# Side-chain swaps in a minibinder for a bacterial macro domain

A binder for this bacterial macro domain-containing protein faces a mixed surface. Glycine-rich loops expose polar backbone, while nonpolar side chains lie close to lysines and arginines. The chemical problem is to cover the greasy parts without stranding polar groups away from water. All structures and binding effects described here come from computation, not measurement.

Target sequence: MERHTKIFVFGSNLAGRHGKGAALFARQYHGAINGKGEGFQGASYAIPTKNQKLESLPLEQIKEAANRFKAFAATHPEMLFQVTPIGCGLAGYVPVEIAPMFEGCPDNCELPDEFRKVLERQAFF

Starting binder, 90 residues: SAKNLSEAERRRLNAEIMEIMLARLREENPELARMFMEALHNEFGESKSDREIFESFDDQDFNEDADFLFTLVSPEAQAELREEMKRLRQ

Structure prediction before any mutation:
């Protein structure tokens, strides 16, 4: 039986300061690294959606980070990535703006329902 | 206009906001809500209530955790939460 490591994919800020509950939650999956605002860290992956001042990043910067995530996920088929609706919290974007960034993500990515719904509607031309 | 809340009053307000957000998450995704609170209770002990834990958060921890929980609920819940938070903060 092949082992599968579940990786929690969450929205972050560029300073890498995670919330107290969010940090402890990420640590339970082998730790977000305080001070690291992007990338694989412990059993988690950070996609930045806010700058160091907690202001929303432009959609283009979030898209670039999402593309780096998809590339990482494609090279780690043994991992299972649980994607949260990044950017759709207090950063203020909505799923129709963010979900398209996850179009074509690898099969080892579990997208949130609201992203899947957006992508499914796009598939029914 | 600005409201001059003491630190204790602000912590109680922030904790109320966290509880409202957590309740919405429990309705929509009970597994994630359980995992979030389990991590907090593992750190702070099972004898503390959710409210007591949330009242211990500083403003930056509150901001990031509220944002985190907010991203985990549906767009419909987000709209309701924005109105509730506005009402609570005036």
């Amino acid at each position: 039986m092949e082992r599968h490591t579940k990786i929690f994919v969450f929205g972050s800020n560029l300073a890498g300061r995670h919330g107290k509950g969010a940090a402890l939650f990420a640590r339970q999956y082998h730790g977000a690294i305080n001070g690291k605002g992007e990338g694989f860290q412990g059993a988690s992956y950070a996609i930045p959606t806010k700058n160091q001042k907690l202001e929303s990043l432009p959609l283009e910067q979030i898209k670039e980070a999402a593309n780096r995530f998809k590339a990482f996920a494609a090279t780690h088929p043994e991992m299972l990535f649980q994607v949260t609706p990044i950017g759709c919290g207090l950063a203020g974007y909505v799923p129709v703006e963010i979900a398209p960034m996850f179009e074509g993500c690898p099969d080892n990515c579990e997208l949130p329902d609201e992203f899947r719904k957006v992508l499914e509607r796009q598939a029914f031309f | 206009s600005a409201k001059n809340l003491s630190e204790a009053e602000r912590r109680r307000l922030n904790a109320e906001i966290m509880e409202i957000m957590l309740a919405r998450l429990r309705e929509e995704n009970p597994e994630l809500a359980r995992m979030f609170m389990e991590a907090l209770h593992n750190e702070f002990g099972e004898s503390k209530s959710d409210r007591e834990i949330f009242e211990s958060f500083d403003d930056q921890d509150f901001n990031e955790d509220a944002d985190f929980l907010f991203t985990l609920v549906s767009p419909e819940a987000q709209a309701e939460l924005r109105e509730e938070m506005k009402r609570l903060r005036q």

The starting binder is the initial running best. It has no reliably predicted position on the target, so its contacts cannot be assigned.

## Binder helices 2, 4 and 5

The first variant changes Met35 to Leu in helix 2, with Gln60 to Ile and Asp65 to Phe in helix 4. There is reason to expect that these swaps weaken binding. The placement stays uncertain, so no contact explains the decline.

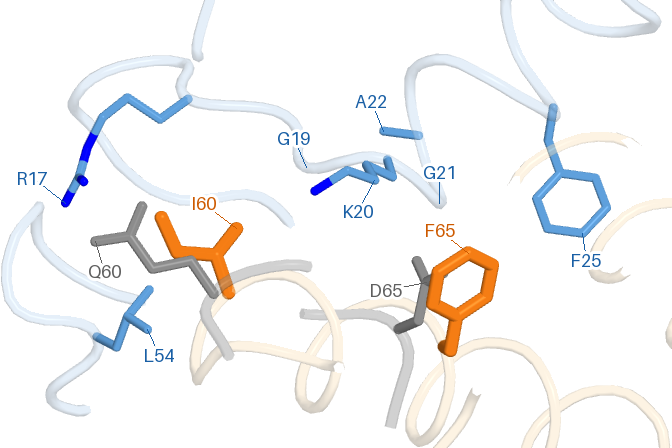
Binder swaps Asp65 to Phe and Gln60 to Ile near target Arg17, Lys20, Gly21 and Leu54, with old side chains gray, new ones orange and target residues blue. These views use one predicted model apiece and draw its polar contacts as dashes; the text goes by what most predictions agree on, which may be fewer bonds.

The next swap is Leu32 to Ile in helix 2. In the predictions, this variant matches the running best. It preserves size and hydrophobicity, and it also leaves the docking unresolved.

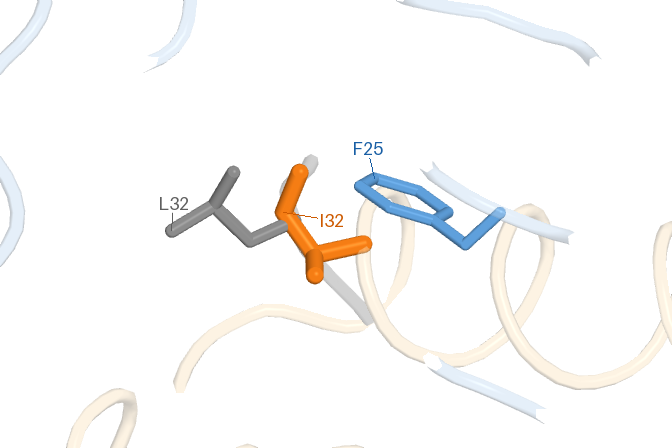
Binder Leu32 to Ile, shown with target Phe25.

Once Pro75 is changed to Arg in helix 5, the binder is predicted to grip about as tightly as the running best. The long, charged side chain brings no dependable binding mode.

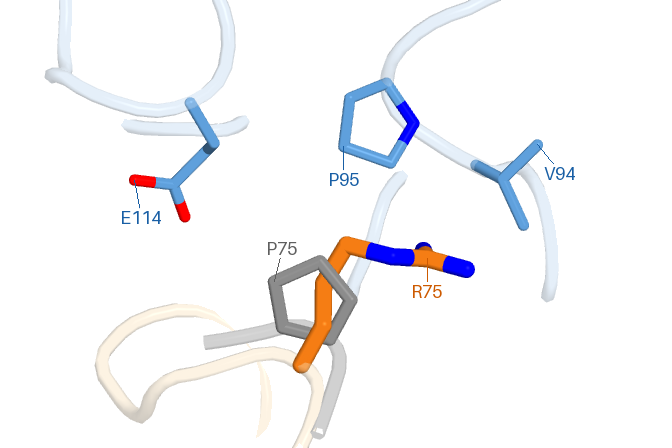
Binder Pro75 to Arg, shown with target Val94, Pro95 and Glu114.

Leu32 to Phe and Met35 to Trp in helix 2 are combined with Asp67 to Glu in helix 4. Following these swaps, modelled binding is weaker. All three add bulk, but without a settled complex the cause is unknown.

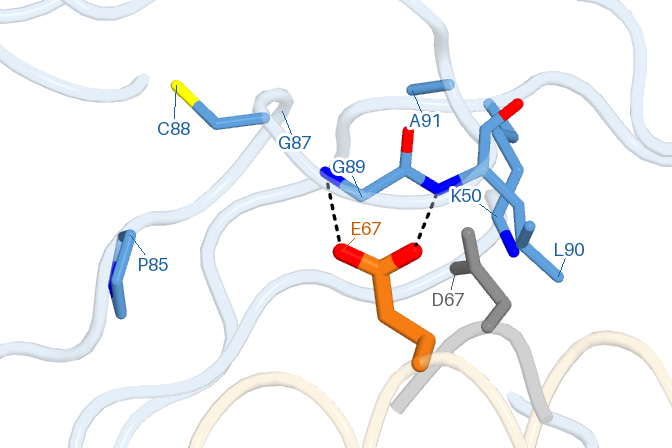
Binder Asp67 to Glu, shown with target Lys50 and the loop around Gly89, Leu90 and Ala91.

The variant with Phe68 to Met in helix 4 shows essentially unchanged predicted binding. A flexible nonpolar chain replaces a ring, and the binder still finds no clear position.

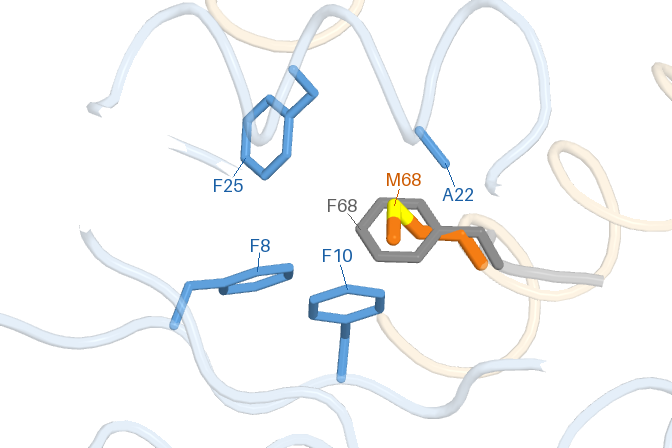
Binder Phe68 to Met, shown with target Phe8, Phe10, Ala22 and Phe25.

The same exchange is made in helix 2, Phe36 to Met. There is reason to expect binding that is neither stronger nor weaker. With the docking undefined, this says little about the position, and the starting sequence remains the running best.

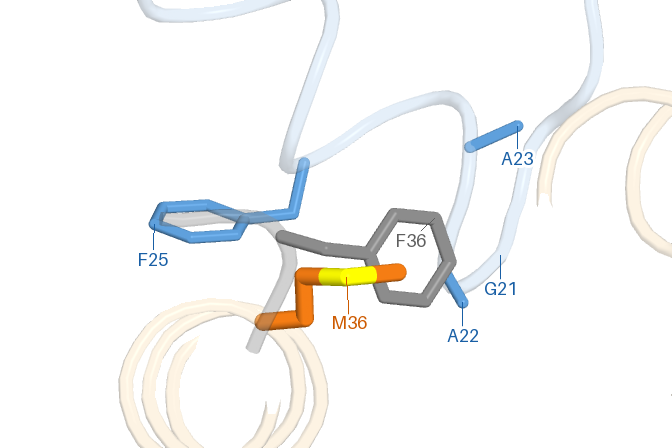
Binder Phe36 to Met, shown with target Gly21, Ala22, Ala23 and Phe25.

Another variant changes Glu19 to Ala in helix 1, Thr71 to Ser in helix 4 and Met85 to Ile in helix 5. It is predicted to outperform the running best, and all three swaps are carried forward. A defined complex now emerges: Ser71 rests against target Pro85, Ile85 meets target Leu90, and Ala19 has no consistent partner. A small residue beside the proline and a branched hydrophobe beside the leucine may help seat the binder, although no swap can be credited individually.

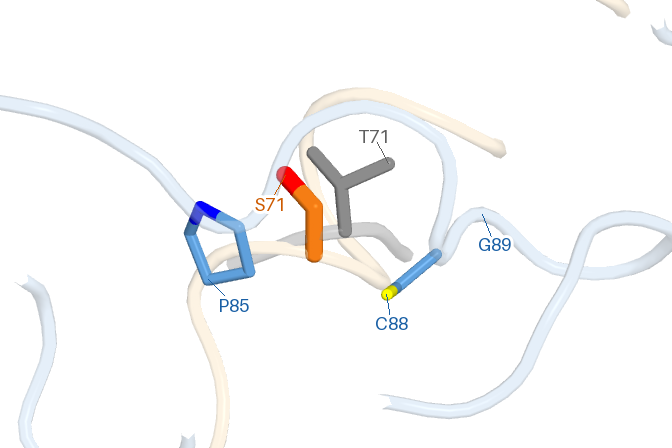
Binder Thr71 to Ser, shown with target Pro85, Cys88 and Gly89.

## The target's basic residues and the Gly89 loop

Gln60 to Glu alters a helix 4 residue that hydrogen-bonds to target Arg17 and lies against both Arg17 and Leu54. Once this swap is made, the binder is expected to grip more tightly, and the variant becomes the running best. Glu60 keeps target Leu54 and trades Arg17 for contact with Lys20. Negative charge plausibly suits this basic neighborhood, though Glu60 forms no salt bridge.

The rest of the interface adjusts too. Binder Glu64 reaches target Lys20, and hydrogen bonds form from the binder Met35 backbone to target Tyr29 and from binder Asp67 to the target Ala91 backbone. Binder Met21, Phe36 and Ala39 leave target Leu90, Gly21 and Phe25, respectively.

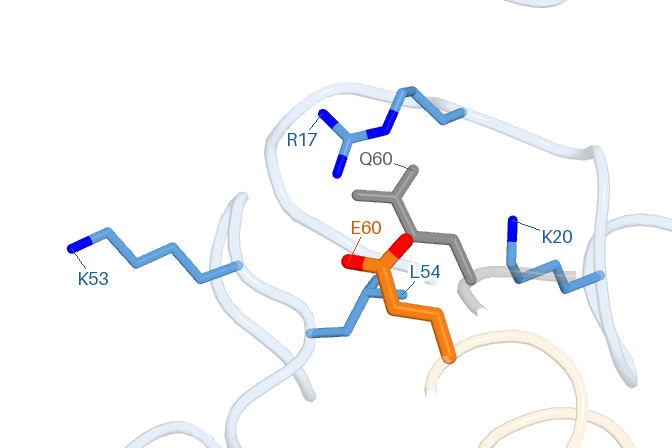
Binder Gln60 to Glu, shown with target Arg17, Lys20, Lys53 and Leu54.

Ala39 to Phe is paired with Glu60 to Asp. Ala39, in helix 2, sits against target Leu24 and Gln28, while Glu60 touches target Lys20 and Leu54. Following these swaps, predicted binding is weaker. The binder shifts, placing Phe39 against target Phe25 and Gln28 and giving Asp60 a salt bridge to target Arg17. Despite these and other new contacts, binder Met35 and Glu38 lose their hydrogen bonds to target Tyr29, and binder Glu43 loses its salt bridge to target Arg27. The large ring may displace helix 2, but the shorter acid could also contribute.

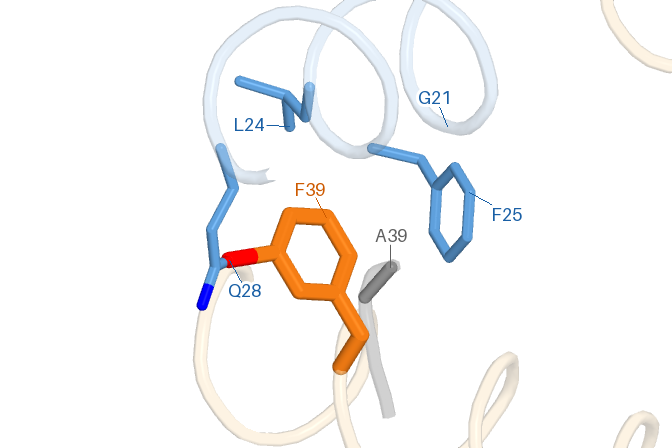
Binder Ala39 to Phe, with the old binder laid onto the new pose, shown with target Leu24, Phe25 and Gln28.

Two helix 4 swaps follow, Glu64 to Phe and Phe70 to Gly. Glu64 forms a salt bridge with target Lys50 and touches Lys20 and Leu54, while Phe70 covers target Leu90. The variant shows greatly reduced predicted binding, and the complex loses its definition. Removing a charge pair, stripping a hydrophobic contact and putting glycine in a helix are all plausible causes.

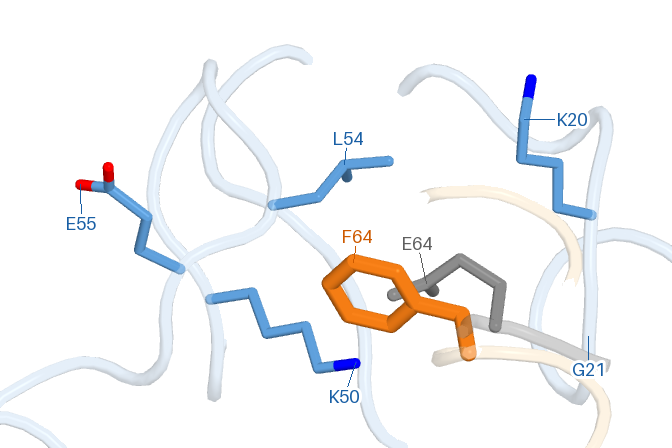
Binder Glu64 to Phe, with the variant laid onto the earlier design's pose, shown with target Lys20, Lys50 and Leu54.

Leu40 to Ile accompanies Asp67 to Glu. Leu40, in helix 2, only grazes target Leu24. Asp67 pairs with target Lys50, lies against Gly89 and hydrogen-bonds to the backbone of Leu90 and Ala91. There is reason to expect much weaker binding from this pair. No reliable placement survives. An extra methylene could carry the carboxylate past its backbone partners, but Glu67 has appeared only alongside other swaps, so this remains an inference.

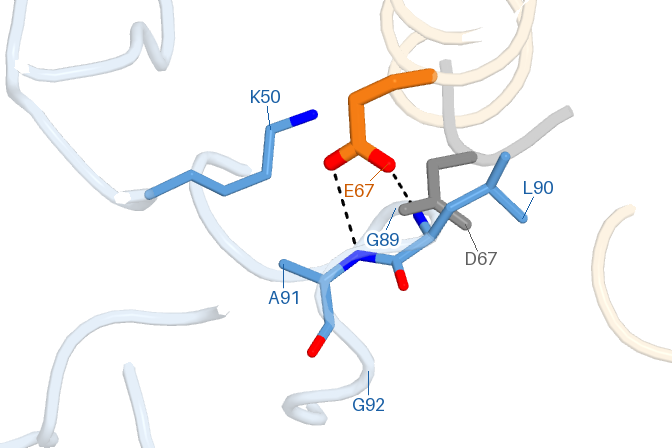
Binder Asp67 to Glu, shown with target Lys50, Gly89, Leu90 and Ala91.

The next variant combines Ile20 to Leu, Glu60 to Asp and Ile85 to Met. Ile20, in helix 1, has no lasting target contact, whereas Glu60 meets target Lys20 and Leu54, and Ile85 meets target Leu90. The variant is predicted to fall far below the running best, and its position becomes uncertain. Two earlier swaps are disturbed at once, so the result fits a preference for Glu60 or Ile85 without establishing either.

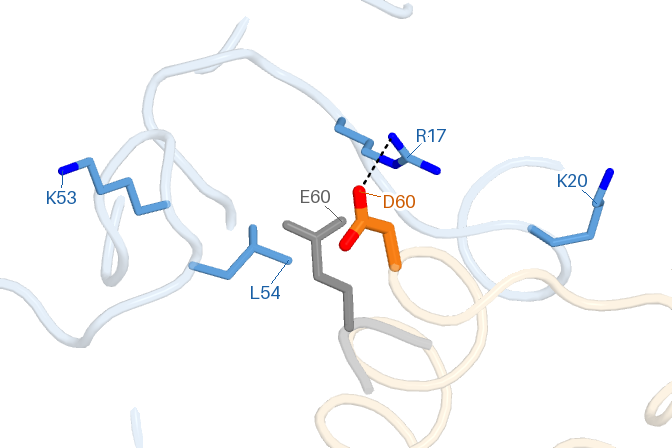
Binder Glu60 to Asp, shown with target Arg17, Lys20, Lys53 and Leu54.

## The Gly21 loop and the neighboring target helix

Phe44 to Tyr in helix 2 comes with Asn63 to Asp in helix 4. The old residues merely brush target Gly19 and Lys50, respectively. Once these swaps are made, the modelled grip tightens, and both enter the running best. Tyr44 hydrogen-bonds to the target Gly19 backbone, and Asp63 contacts target Ala91. Firming up marginal contacts may explain the gain, though the two effects cannot be separated.

Elsewhere, binder Phe68 and Ser71 settle against target Phe8 and Pro85, and binder Gln78 hydrogen-bonds to target Glu114. Binder Glu60 leaves target Lys20, Glu64 leaves target Leu54, and Asp67 loses its salt bridge to target Lys50.

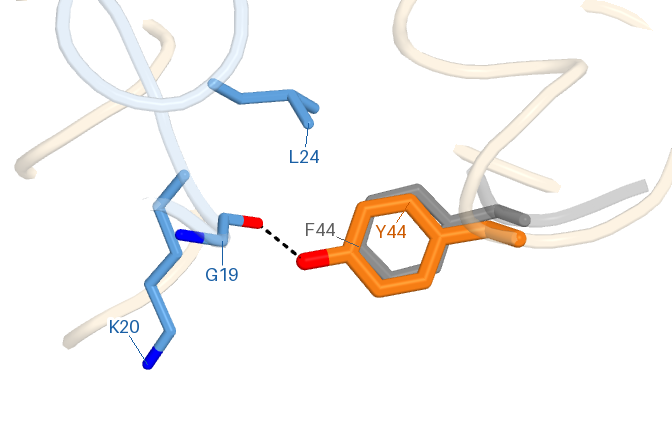
Binder Phe44 to Tyr, shown with target Gly19, Lys20 and Leu24.

Leu40 to Tyr is combined with Ala66 to Leu in helix 4. The original side chains make only glancing contact with target Leu24 and Leu90, respectively. Following these swaps, computed binding is far weaker. Tyr40 lies against target Lys20 and Leu24 and hydrogen-bonds to the Gly21 backbone, while Leu66 still scarcely reaches Leu90. Binder Glu64 loses target Lys20, and binder Gln78 loses its bond to target Glu114. The added bulk may disturb how the helices sit.

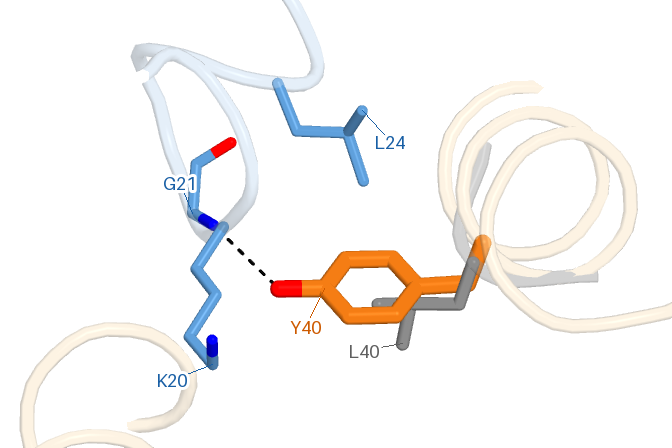
Binder Leu40 to Tyr, shown with target Lys20, Gly21 and Leu24.

Asp65 to Asn changes a helix 4 residue that hydrogen-bonds to the target Gly21 backbone. The variant shows greatly improved predicted binding and becomes the running best. Asn65 retains that bond. Binder Arg82 gains a hydrogen bond to the target Gly89 backbone, while Tyr44 loses its own to target Gly19. A likely reason for the gain is that a neutral amide costs less to withdraw from water than a carboxylate, yet still satisfies the backbone.

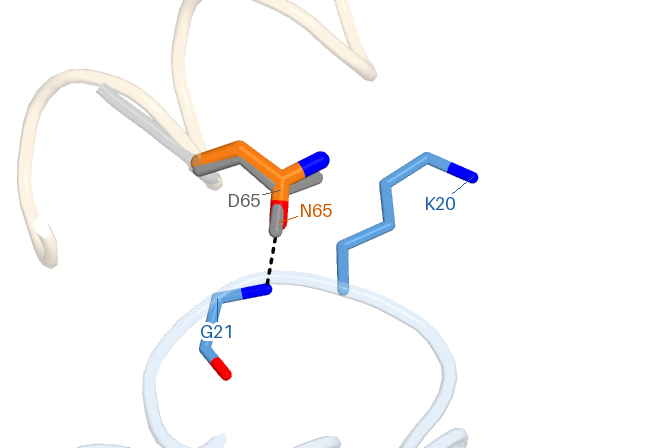
Binder Asp65 to Asn, shown with target Lys20 and Gly21.

Phe68 to His replaces a ring that nestles among target Phe8, Gly21, Ala22 and Phe25. There is reason to expect that this makes binding much weaker. His68 keeps the other neighbors but misses target Phe8. Binder Phe70 and Arg82 lose target Gly89, and Gln78 loses its bond to target Glu114. A smaller, polar ring probably suits this nonpolar pocket poorly. Methionine, neutral in effect earlier, preserves hydrophobicity, but was tested only before the complex was defined.

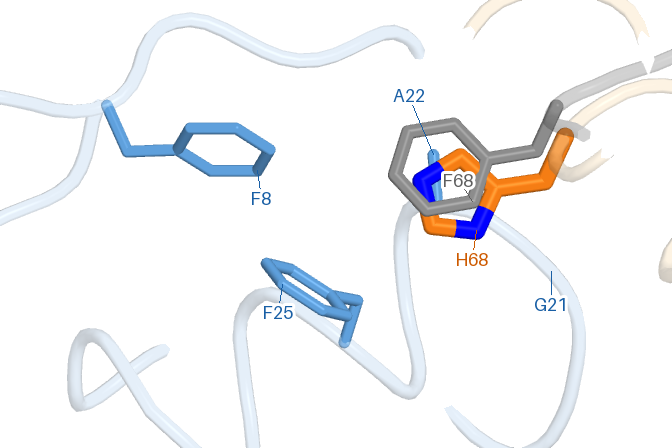
Binder Phe68 to His, shown with target Phe8, Gly21, Ala22 and Phe25.

Leu40 to Tyr is now made alone, again replacing a light touch on target Leu24. The variant is predicted to underperform the running best. Tyr40 lies against target Leu24 and bonds to the Gly21 backbone, and binder Glu43, Tyr44 and Asp67 gain contacts. However, binder Asn42 no longer presses on target Gln28, and Arg82 loses its bond to target Gly89. Both Tyr40 variants decline despite the new hydrogen bond, suggesting that the ring is accommodated at a cost elsewhere.

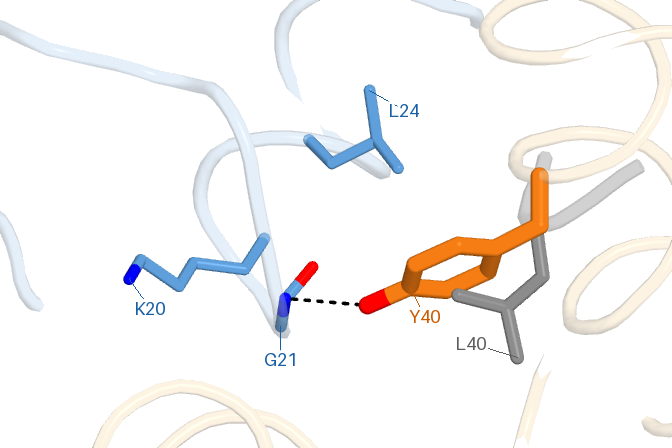
Binder Leu40 to Tyr, shown with target Lys20, Gly21 and Leu24.

Glu38 to Lys reverses the charge of a helix 2 residue that hydrogen-bonds to target Tyr29. Once it is made, the binder is expected to hold about as tightly as the running best, and the swap is not kept. Lys38 only skims target Tyr29, which suggests that the original bond contributes little.

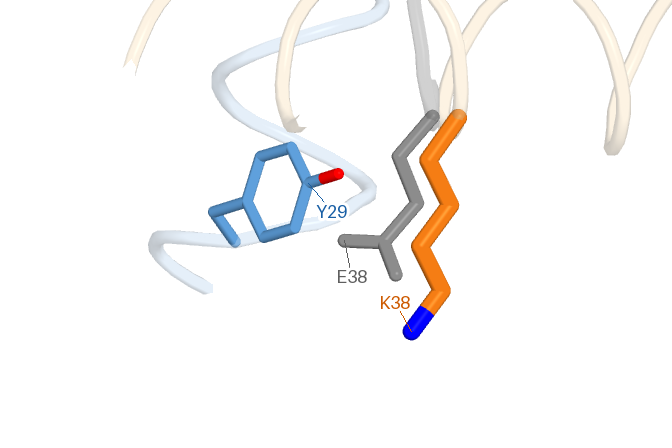
Binder Glu38 to Lys, shown with target Tyr29.

## The interface as a whole

The best design carries Ala19, Tyr44, Glu60, Asp63, Asn65, Ser71 and Ile85. It forms a confidently modelled complex and is predicted to bind far better than the starting binder.

Final sequence: SAKNLSEAERRRLNAEIMAIMLARLREENPELARMFMEALHNEYGESKSDREIFESFDDEDFDENADFLFSLVSPEAQAELREEIKRLRQ

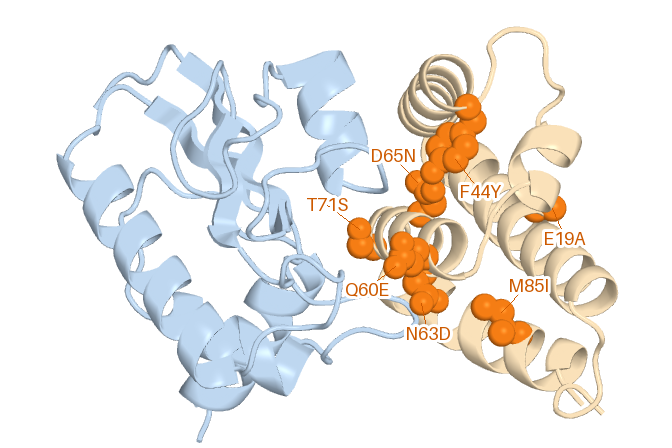
The whole final complex, with the target pale blue, the binder pale orange and side chains that differ from the start as orange spheres.

The predictions favor nonpolar binder side chains over the target's hydrophobic patches: Phe68 in the pocket at Phe8 and Phe25, Leu32 and Met35 against Phe25, and Phe70 and Ile85 against Leu90. Small binder residues, Ala39 and Ser71, fit beside target Leu24 and Pro85.

At the glycine-rich loops, they favor well-matched hydrogen-bonding groups. Neutral binder Asn65 at target Gly21 gives the clearest individual gain, while binder Asp67 and Arg82 engage the target backbone from Gly89 to Ala91. Binder Glu60 is preferred to glutamine beside target Leu54. Binder Glu43, Asp61, Glu64 and Glu76 pair with target Arg27, Lys20, Lys50 and Lys117, respectively, though none was tested alone.

The predictions disfavor histidine at binder position 68, tyrosine at 40 and aspartate in place of asparagine at 65. Combined swaps suggest, less firmly, avoiding bulk at 39, a shorter acid at 60, a longer acid at 67, and loss of the charge at 64 or the ring at 70.